Researcher: The target is a NodB homology domain-containing protein from Halobacteria: MASATVCVSYHFDAVSTWLWAFDAWDMPTRHSRGVYGADVGTPRLLDLHDEHDLPSTWCIPGHTIESFPAACEAIADAGHGIQHHGWTHRGPSSYESREAERADIERGIESIVALTGERPTGYASPAWDFSEHTLDILLELGFEWDSSVMAADFTPHYLRRGWRAPADAPYERGEPTDIVELPPSWERDDFPPFTYTWAGPHRMGYTDEEMIFRKWRDQFDWMCEHVDGGVYVLTLHPQVIGQAHRIGRLEELLEHMYSRDGVEFERMATVAKRFREQNPPEAQ

The starting minibinder is: MDIEEAKEVLEEIKELAAEAEEMAEDPDADLEEAKELLEEVLEKAKKLLRYLIKSKADSPEALEIRAQAKSILYKIKFVYNQVKAEIARREQ

Folding the sequences together gives this model.
Amino acid sequence: MASATVCVSYHFDAVSTWLWAFDAWDMPTRHSRGVYGADVGTPRLLDLHDEHDLPSTWCIPGHTIESFPAACEAIADAGHGIQHHGWTHRGPSSYESREAERADIERGIESIVALTGERPTGYASPAWDFSEHTLDILLELGFEWDSSVMAADFTPHYLRRGWRAPADAPYERGEPTDIVELPPSWERDDFPPFTYTWAGPHRMGYTDEEMIFRKWRDQFDWMCEHVDGGVYVLTLHPQVIGQAHRIGRLEELLEHMYSRDGVEFERMATVAKRFREQNPPEAQ
Amino acid sequence: MDIEEAKEVLEEIKELAAEAEEMAEDPDADLEEAKELLEEVLEKAKKLLRYLIKSKADSPEALEIRAQAKSILYKIKFVYNQVKAEIARREQ
């Protein structure tokens, strides 16, 4: 059994994030940043993972699947996992109703089934947002795992439902469900440090690559030394990490990780399934 | 695998790569056979590269072997994709 597991999670938003997260509907130069992810970043990443024989998980909005089918087919043909990232890439809290949110998730499922022939087992929410309805919808639709909640760093657990945050009473955490959580983190995400916008609140993004990659490496090394059977989720966006000056640094990081004895790379669906088998929900 | 064994494996890969490239360029050659040789080169080169990275060998000789294995991977992958595309084109 591996002493640690790395899950590389690609959020392949392409144009969808520019449309729904940045409201850039009539801005083709903004769209072109997403197109770069599909046309340039994705092939580079597929080559990188093929060169080193490393599996990964691609969380793909249905809009991306339908807008860039050739890129998504190449990902599937390479044997990487394909999992749910909404259809529109709208944050779940932005929907007018539970029914509208559910319809978007169902539409995303349809896109993935059309691409792969199989339903997705996992979900990573756009903007890592949950509405009050999201978890109930995931349970009703039969999702087995999630990667949207940051209550732990390297330890899978069962996602909780029924949180409450009243202004005049203590926070209520809710109760565990049957959905495995594979925790992501903004601390292990390429979007915050590297994504520049010339306007708005997210104007940073030209952070020194060496500093950020060192932080990710330091977290990995710490996990390997202190957490038995830790799971490291690294969240990357093809349009961000696939840039010419970043792809080689990613390669160095991945080489560092798999050169360490007892470290495996694996698809998130496999990791979630193993956790569930070893920790049945009834035993919670 | 010691450094001398890695050098021998690299030379074997170079010989096989040269054979596969020549076949891929020959208009009379069987493209499926060229594809199979290219696949073999890619697998051997990936295996050598992975071994060297896992060994953490950083002598000048080891780094040179890594660089050559990567150079072969890039070159042969380009040829392989061209061969696959041509096979697909002929089947239409």

Modeller: All structures and binding changes here are computed predictions, not observations.

Researcher: Binder K46, on helix 2, touches target E51 and holds D50 by a salt bridge and a backbone hydrogen bond. Binder K54 rests against target Y258. Does the K46→R/K54→N mutant hold on more tightly?

Modeller: Seemingly not; its predicted grip loosens greatly, and it has no reliable placement. Arginine keeps the charge but changes the geometry, while asparagine shortens the reach. Either could be responsible.

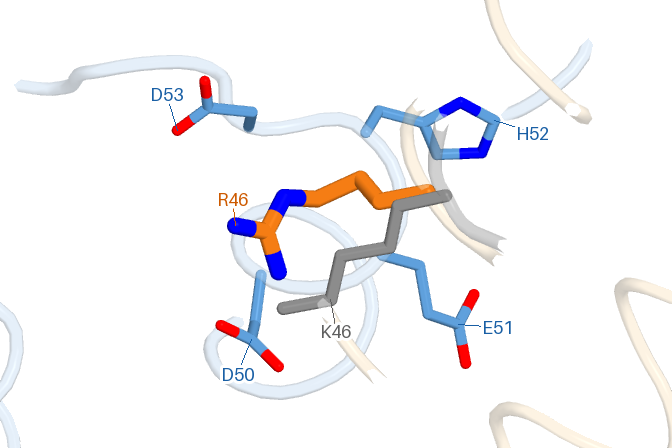
Binder K46→R, with the old side chain gray, the new one orange, and target D50, E51, H52 and D53 blue. The close-ups each come from a single predicted structure, whose polar contacts are dashed; the text goes by what most predictions agree on, which may be fewer bonds.

Researcher: Binder I53, also on helix 2, lies against target E255 and Y258. If I introduce I53→F, does binding go down?

Modeller: Yes, predicted binding drops sharply, leaving no clear bound arrangement. The ring may be too bulky there.

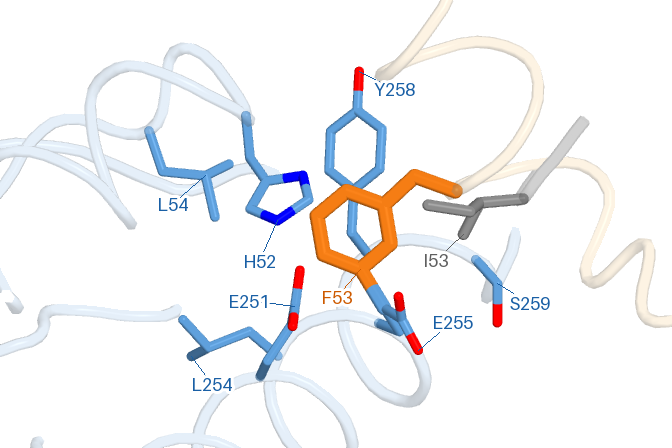
Binder I53→F near target H52, E255 and Y258.

Researcher: On helix 3, binder K70 forms a salt bridge with target E251. Is K70→N a stronger binder than the starting design?

Modeller: No, it is predicted to be far weaker, and its position is uncertain. Short, neutral asparagine cannot make that bridge, which probably explains the loss. The starting design stays.

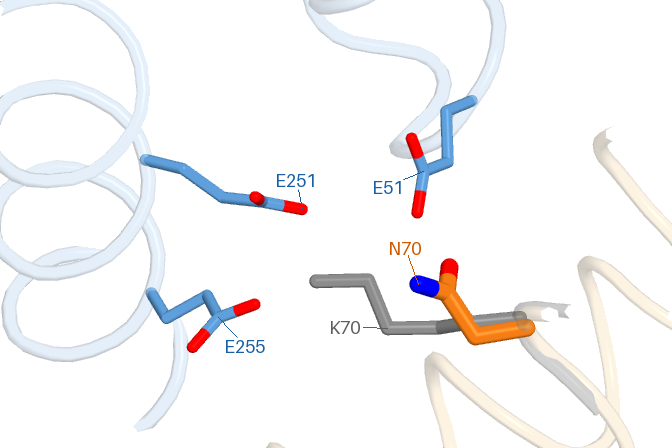
Binder K70→N, overlaid on the earlier pose, near target E51, E251 and E255.

Researcher: Binder L73, on helix 3, touches target E51. Should L73→F go into affinity maturation?

Modeller: Yes; it boosts predicted binding greatly and becomes the best design so far. F73 lies across target D50 and E51, and binder Y74 gains contact with target D47. The broad ring probably covers the carbon portions of those acidic residues better than leucine does.

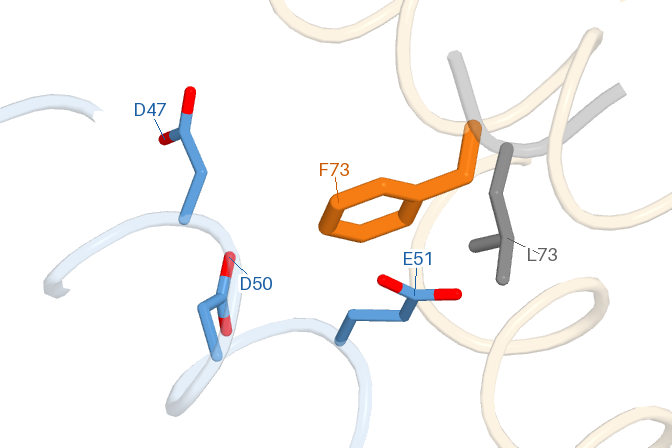
Binder L73→F beside target D47, D50 and E51.

Researcher: Binder I53 still meets target E255 and Y258, while F73 covers target D50 and E51. Does I53→R/F73→L hold on more tightly?

Modeller: Seemingly not; the modelled grip is much looser, with no dependable pose. Giving up the ring probably hurts, so arginine's own effect is unclear.

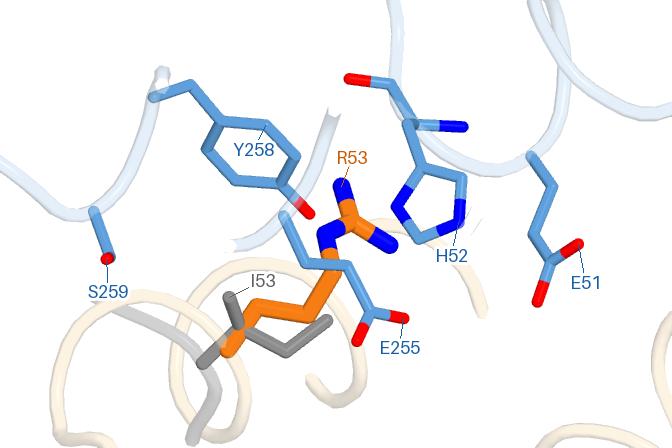
Binder I53→R, overlaid on the earlier pose, near target E255 and Y258.

Researcher: Binder R50, on helix 2, touches target H52 and D53 and hydrogen-bonds to the H52 backbone. Binder K70 touches target E51 and pairs with E251. If I introduce R50→W/K70→Y, does binding go down?

Modeller: Yes, predicted binding drops, and the binder moves to another patch. W50 meets target I65, P69, A114 and L115 and hydrogen-bonds to E73. Binder Y70 meets target E110 and V113 and hydrogen-bonds to R119. Trading two positive charges for aromatics may make the original acidic site less attractive.

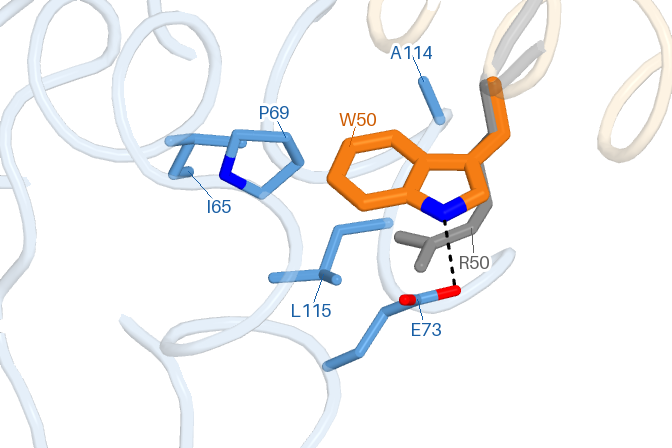
Binder R50→W, with the earlier binder overlaid on this mutant's pose, near target I65, P69, E73, A114 and L115.

Researcher: Binder K54 leans on target Y258. Is K54→Y stronger than the best design so far?

Modeller: No, far weaker in the prediction. Y54 hydrogen-bonds to target D261 but leaves Y258. Lysine's flexible chain may suit that ring better, and its charge may help on this acidic surface.

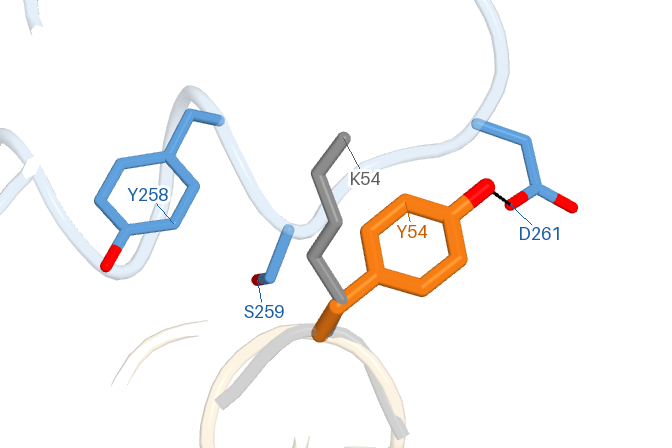
Binder K54→Y near target Y258, S259 and D261.

Researcher: Binder A24, on helix 1, has no lasting target contact, and F73 covers target D50 and E51. Should A24→L/F73→L go into affinity maturation?

Modeller: No; it is expected to undermine binding severely. L24 makes no lasting contact either, and L73 reaches only target E51. Binder Y74 loses target D47, although K70 gains a salt bridge to target E255. Losing the ring is the likelier cause, given its earlier effect alone.

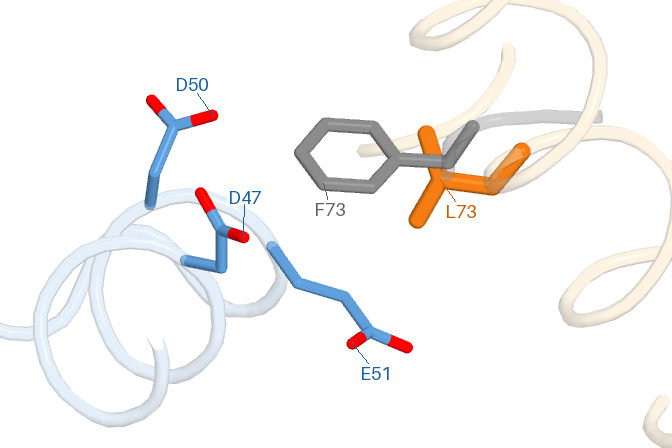
Binder F73→L beside target D47, D50 and E51.

Researcher: Binder S55, on helix 2, makes no persistent contact. Y74, on helix 3, touches target D47 and E51, hydrogen-bonding to the latter. Does S55→A/Y74→R hold on more tightly?

Modeller: Seemingly yes; predicted binding improves, and both replacements carry forward. R74 forms salt bridges with target E51 and E251, while A55 stays out of steady contact. Binder L49 also gains target H52, I53 gains target S259, and K56 pairs with target D261. Arginine's match to the glutamates is a plausible reason, but neither replacement is assessed alone.

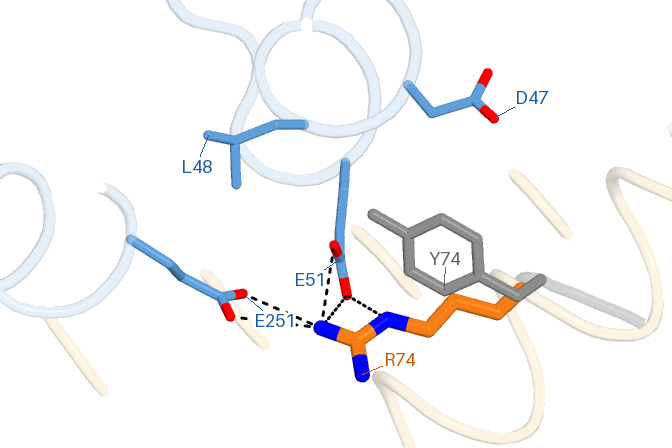
Binder Y74→R near target D47, L48, E51 and E251.

Researcher: Binder R50 still touches target H52 and D53, with its backbone hydrogen bond, and R66, on helix 3, bridges to target E255. If I introduce R50→I/R66→I, does binding go down?

Modeller: No, predicted binding goes up, making this the best design so far. I50 keeps both neighbours without the hydrogen bond, and I66 has no regular partner. Binder L49 slips from target E51 and H52, and I53 from target S259. These contacts do not explain the gain.

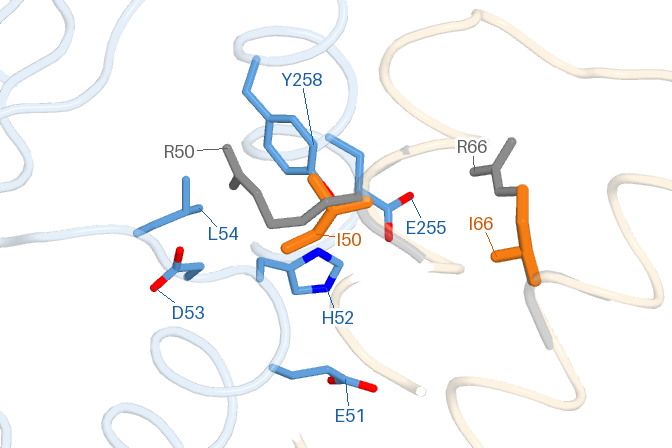
Binder R50→I/R66→I near target H52, D53, E255 and Y258.

Researcher: Binder K56, in a loop, pairs with target D261, and R74 with target E51 and E251. Is K56→I/R74→K stronger than the best design so far?

Modeller: No, it is computed to be much weaker, without a trustworthy placement. Isoleucine removes the loop's charge, and lysine may span two glutamates less well than arginine. Their effects cannot be separated.

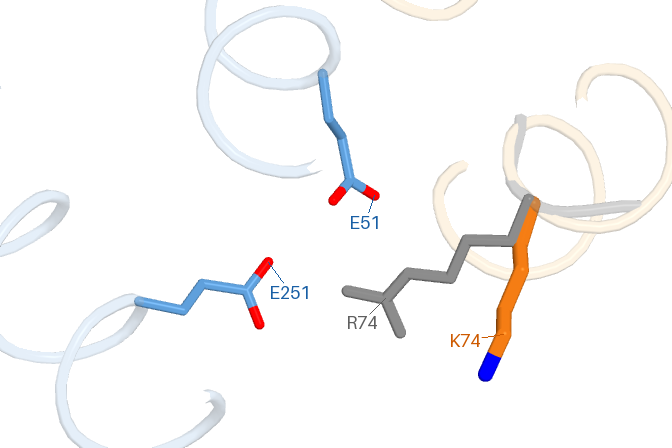
Binder R74→K, overlaid on the earlier pose, near target E51 and E251.

Researcher: Binder I53 sits against target E255 and Y258, and K77, on helix 3, forms a salt bridge with target D50. Should I53→V/K77→H go into affinity maturation?

Modeller: No; it reduces predicted binding. V53 keeps both contacts and binder L49 regains target E51 and H52, but H77 only grazes target D47 and D50. Histidine is shorter and mostly neutral, so the lost bridge is a likely cause, though the smaller valine may contribute.

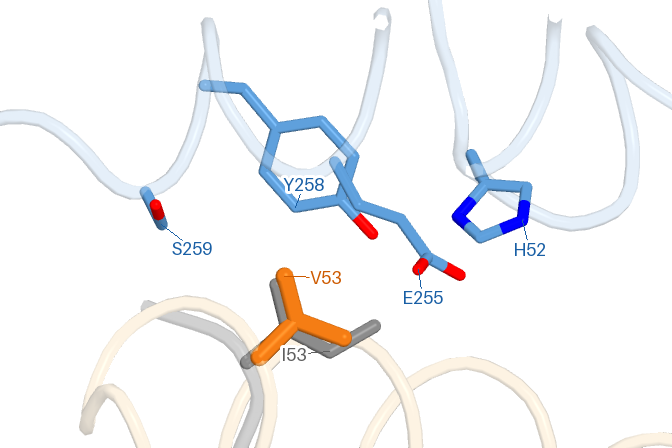
Binder I53→V near target H52, E255, Y258 and S259.

Researcher: Binder L49, on helix 2, just brushes target E51, H52 and Y258, beside I53 on target E255 and Y258. Does L49→G/I53→T hold on more tightly?

Modeller: Seemingly not; its modelled grip loosens greatly. G49 has no stable contact, T53 keeps its partners, and binder K56 loses its bridge to target D261. Glycine may destabilize the helix, and threonine offers less nonpolar surface; either could matter.

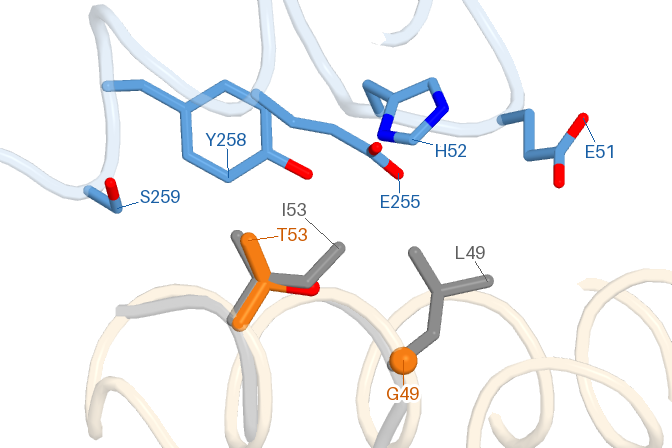
Binder L49→G/I53→T near target E51, H52, E255 and Y258.

Researcher: Binder I50 touches target H52 and D53, and F73 covers target D50 and E51. If I introduce I50→H/F73→H, does binding go down?

Modeller: Yes, predicted binding falls steeply. Binder H50 shifts to target Y258, while H73 keeps its partners and hydrogen-bonds to target D50. Binder L49 regains target E51, but K46 loses its hydrogen bond to the target D50 backbone. Polar rings may suit these positions less well than nonpolar side chains, though neither replacement is isolated.

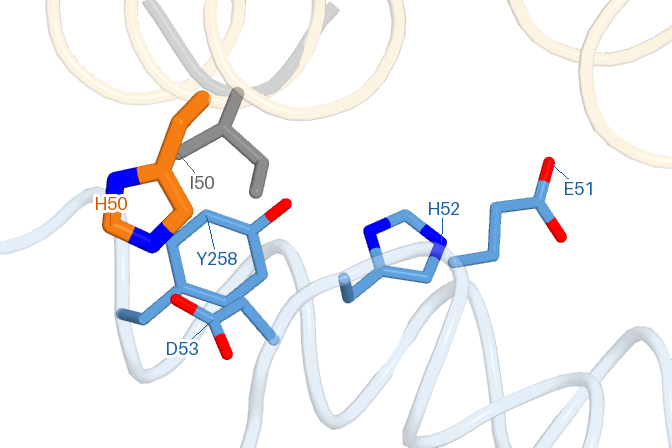
Binder I50→H near target E51, H52, D53 and Y258.

Researcher: Which design ranks best overall?

Modeller: The R50→I/S55→A/R66→I/L73→F/Y74→R mutant, predicted to bind far better than the start: MDIEEAKEVLEEIKELAAEAEEMAEDPDADLEEAKELLEEVLEKAKKLLIYLIKAKADSPEALEIIAQAKSIFRKIKFVYNQVKAEIARREQ

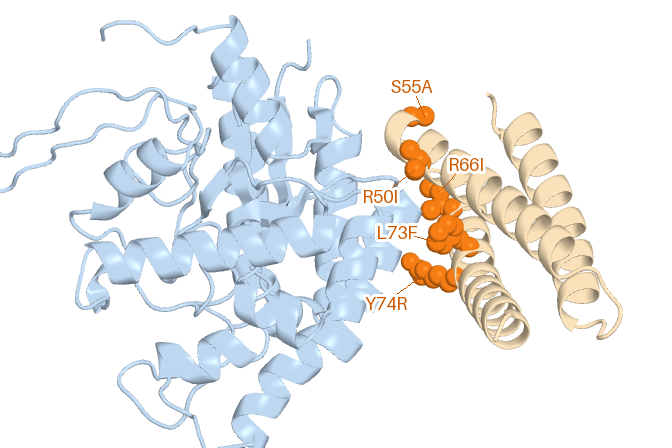
The final complex, with the target pale blue, the binder pale orange, and side chains differing from the start as orange spheres.

Researcher: What does this target want from a binder?

Modeller: The predictions favor long, positive side chains facing its acidic patch, mostly from binder helices 2 and 3. Binder K46 and K77 pair with target D50, K70 with target E251 and E255, R74 with target E51 and E251, and loop residue K56 with target D261.

Among those charges, they favor well-fitted packing: phenylalanine at binder 73 over target D50 and E51, isoleucine at 53 against target E255 and Y258, isoleucine at 50 against target H52 and D53, and lysine at 54 along target Y258.

Single replacements argue most clearly against aromatics at binder 53 or 54, asparagine at 70, and leucine at 73. Paired replacements also caution against glycine at 49 and histidine at 50, 73 or 77. Not every charge is needed, since predicted binding improves when binder R50 and R66 both become isoleucine.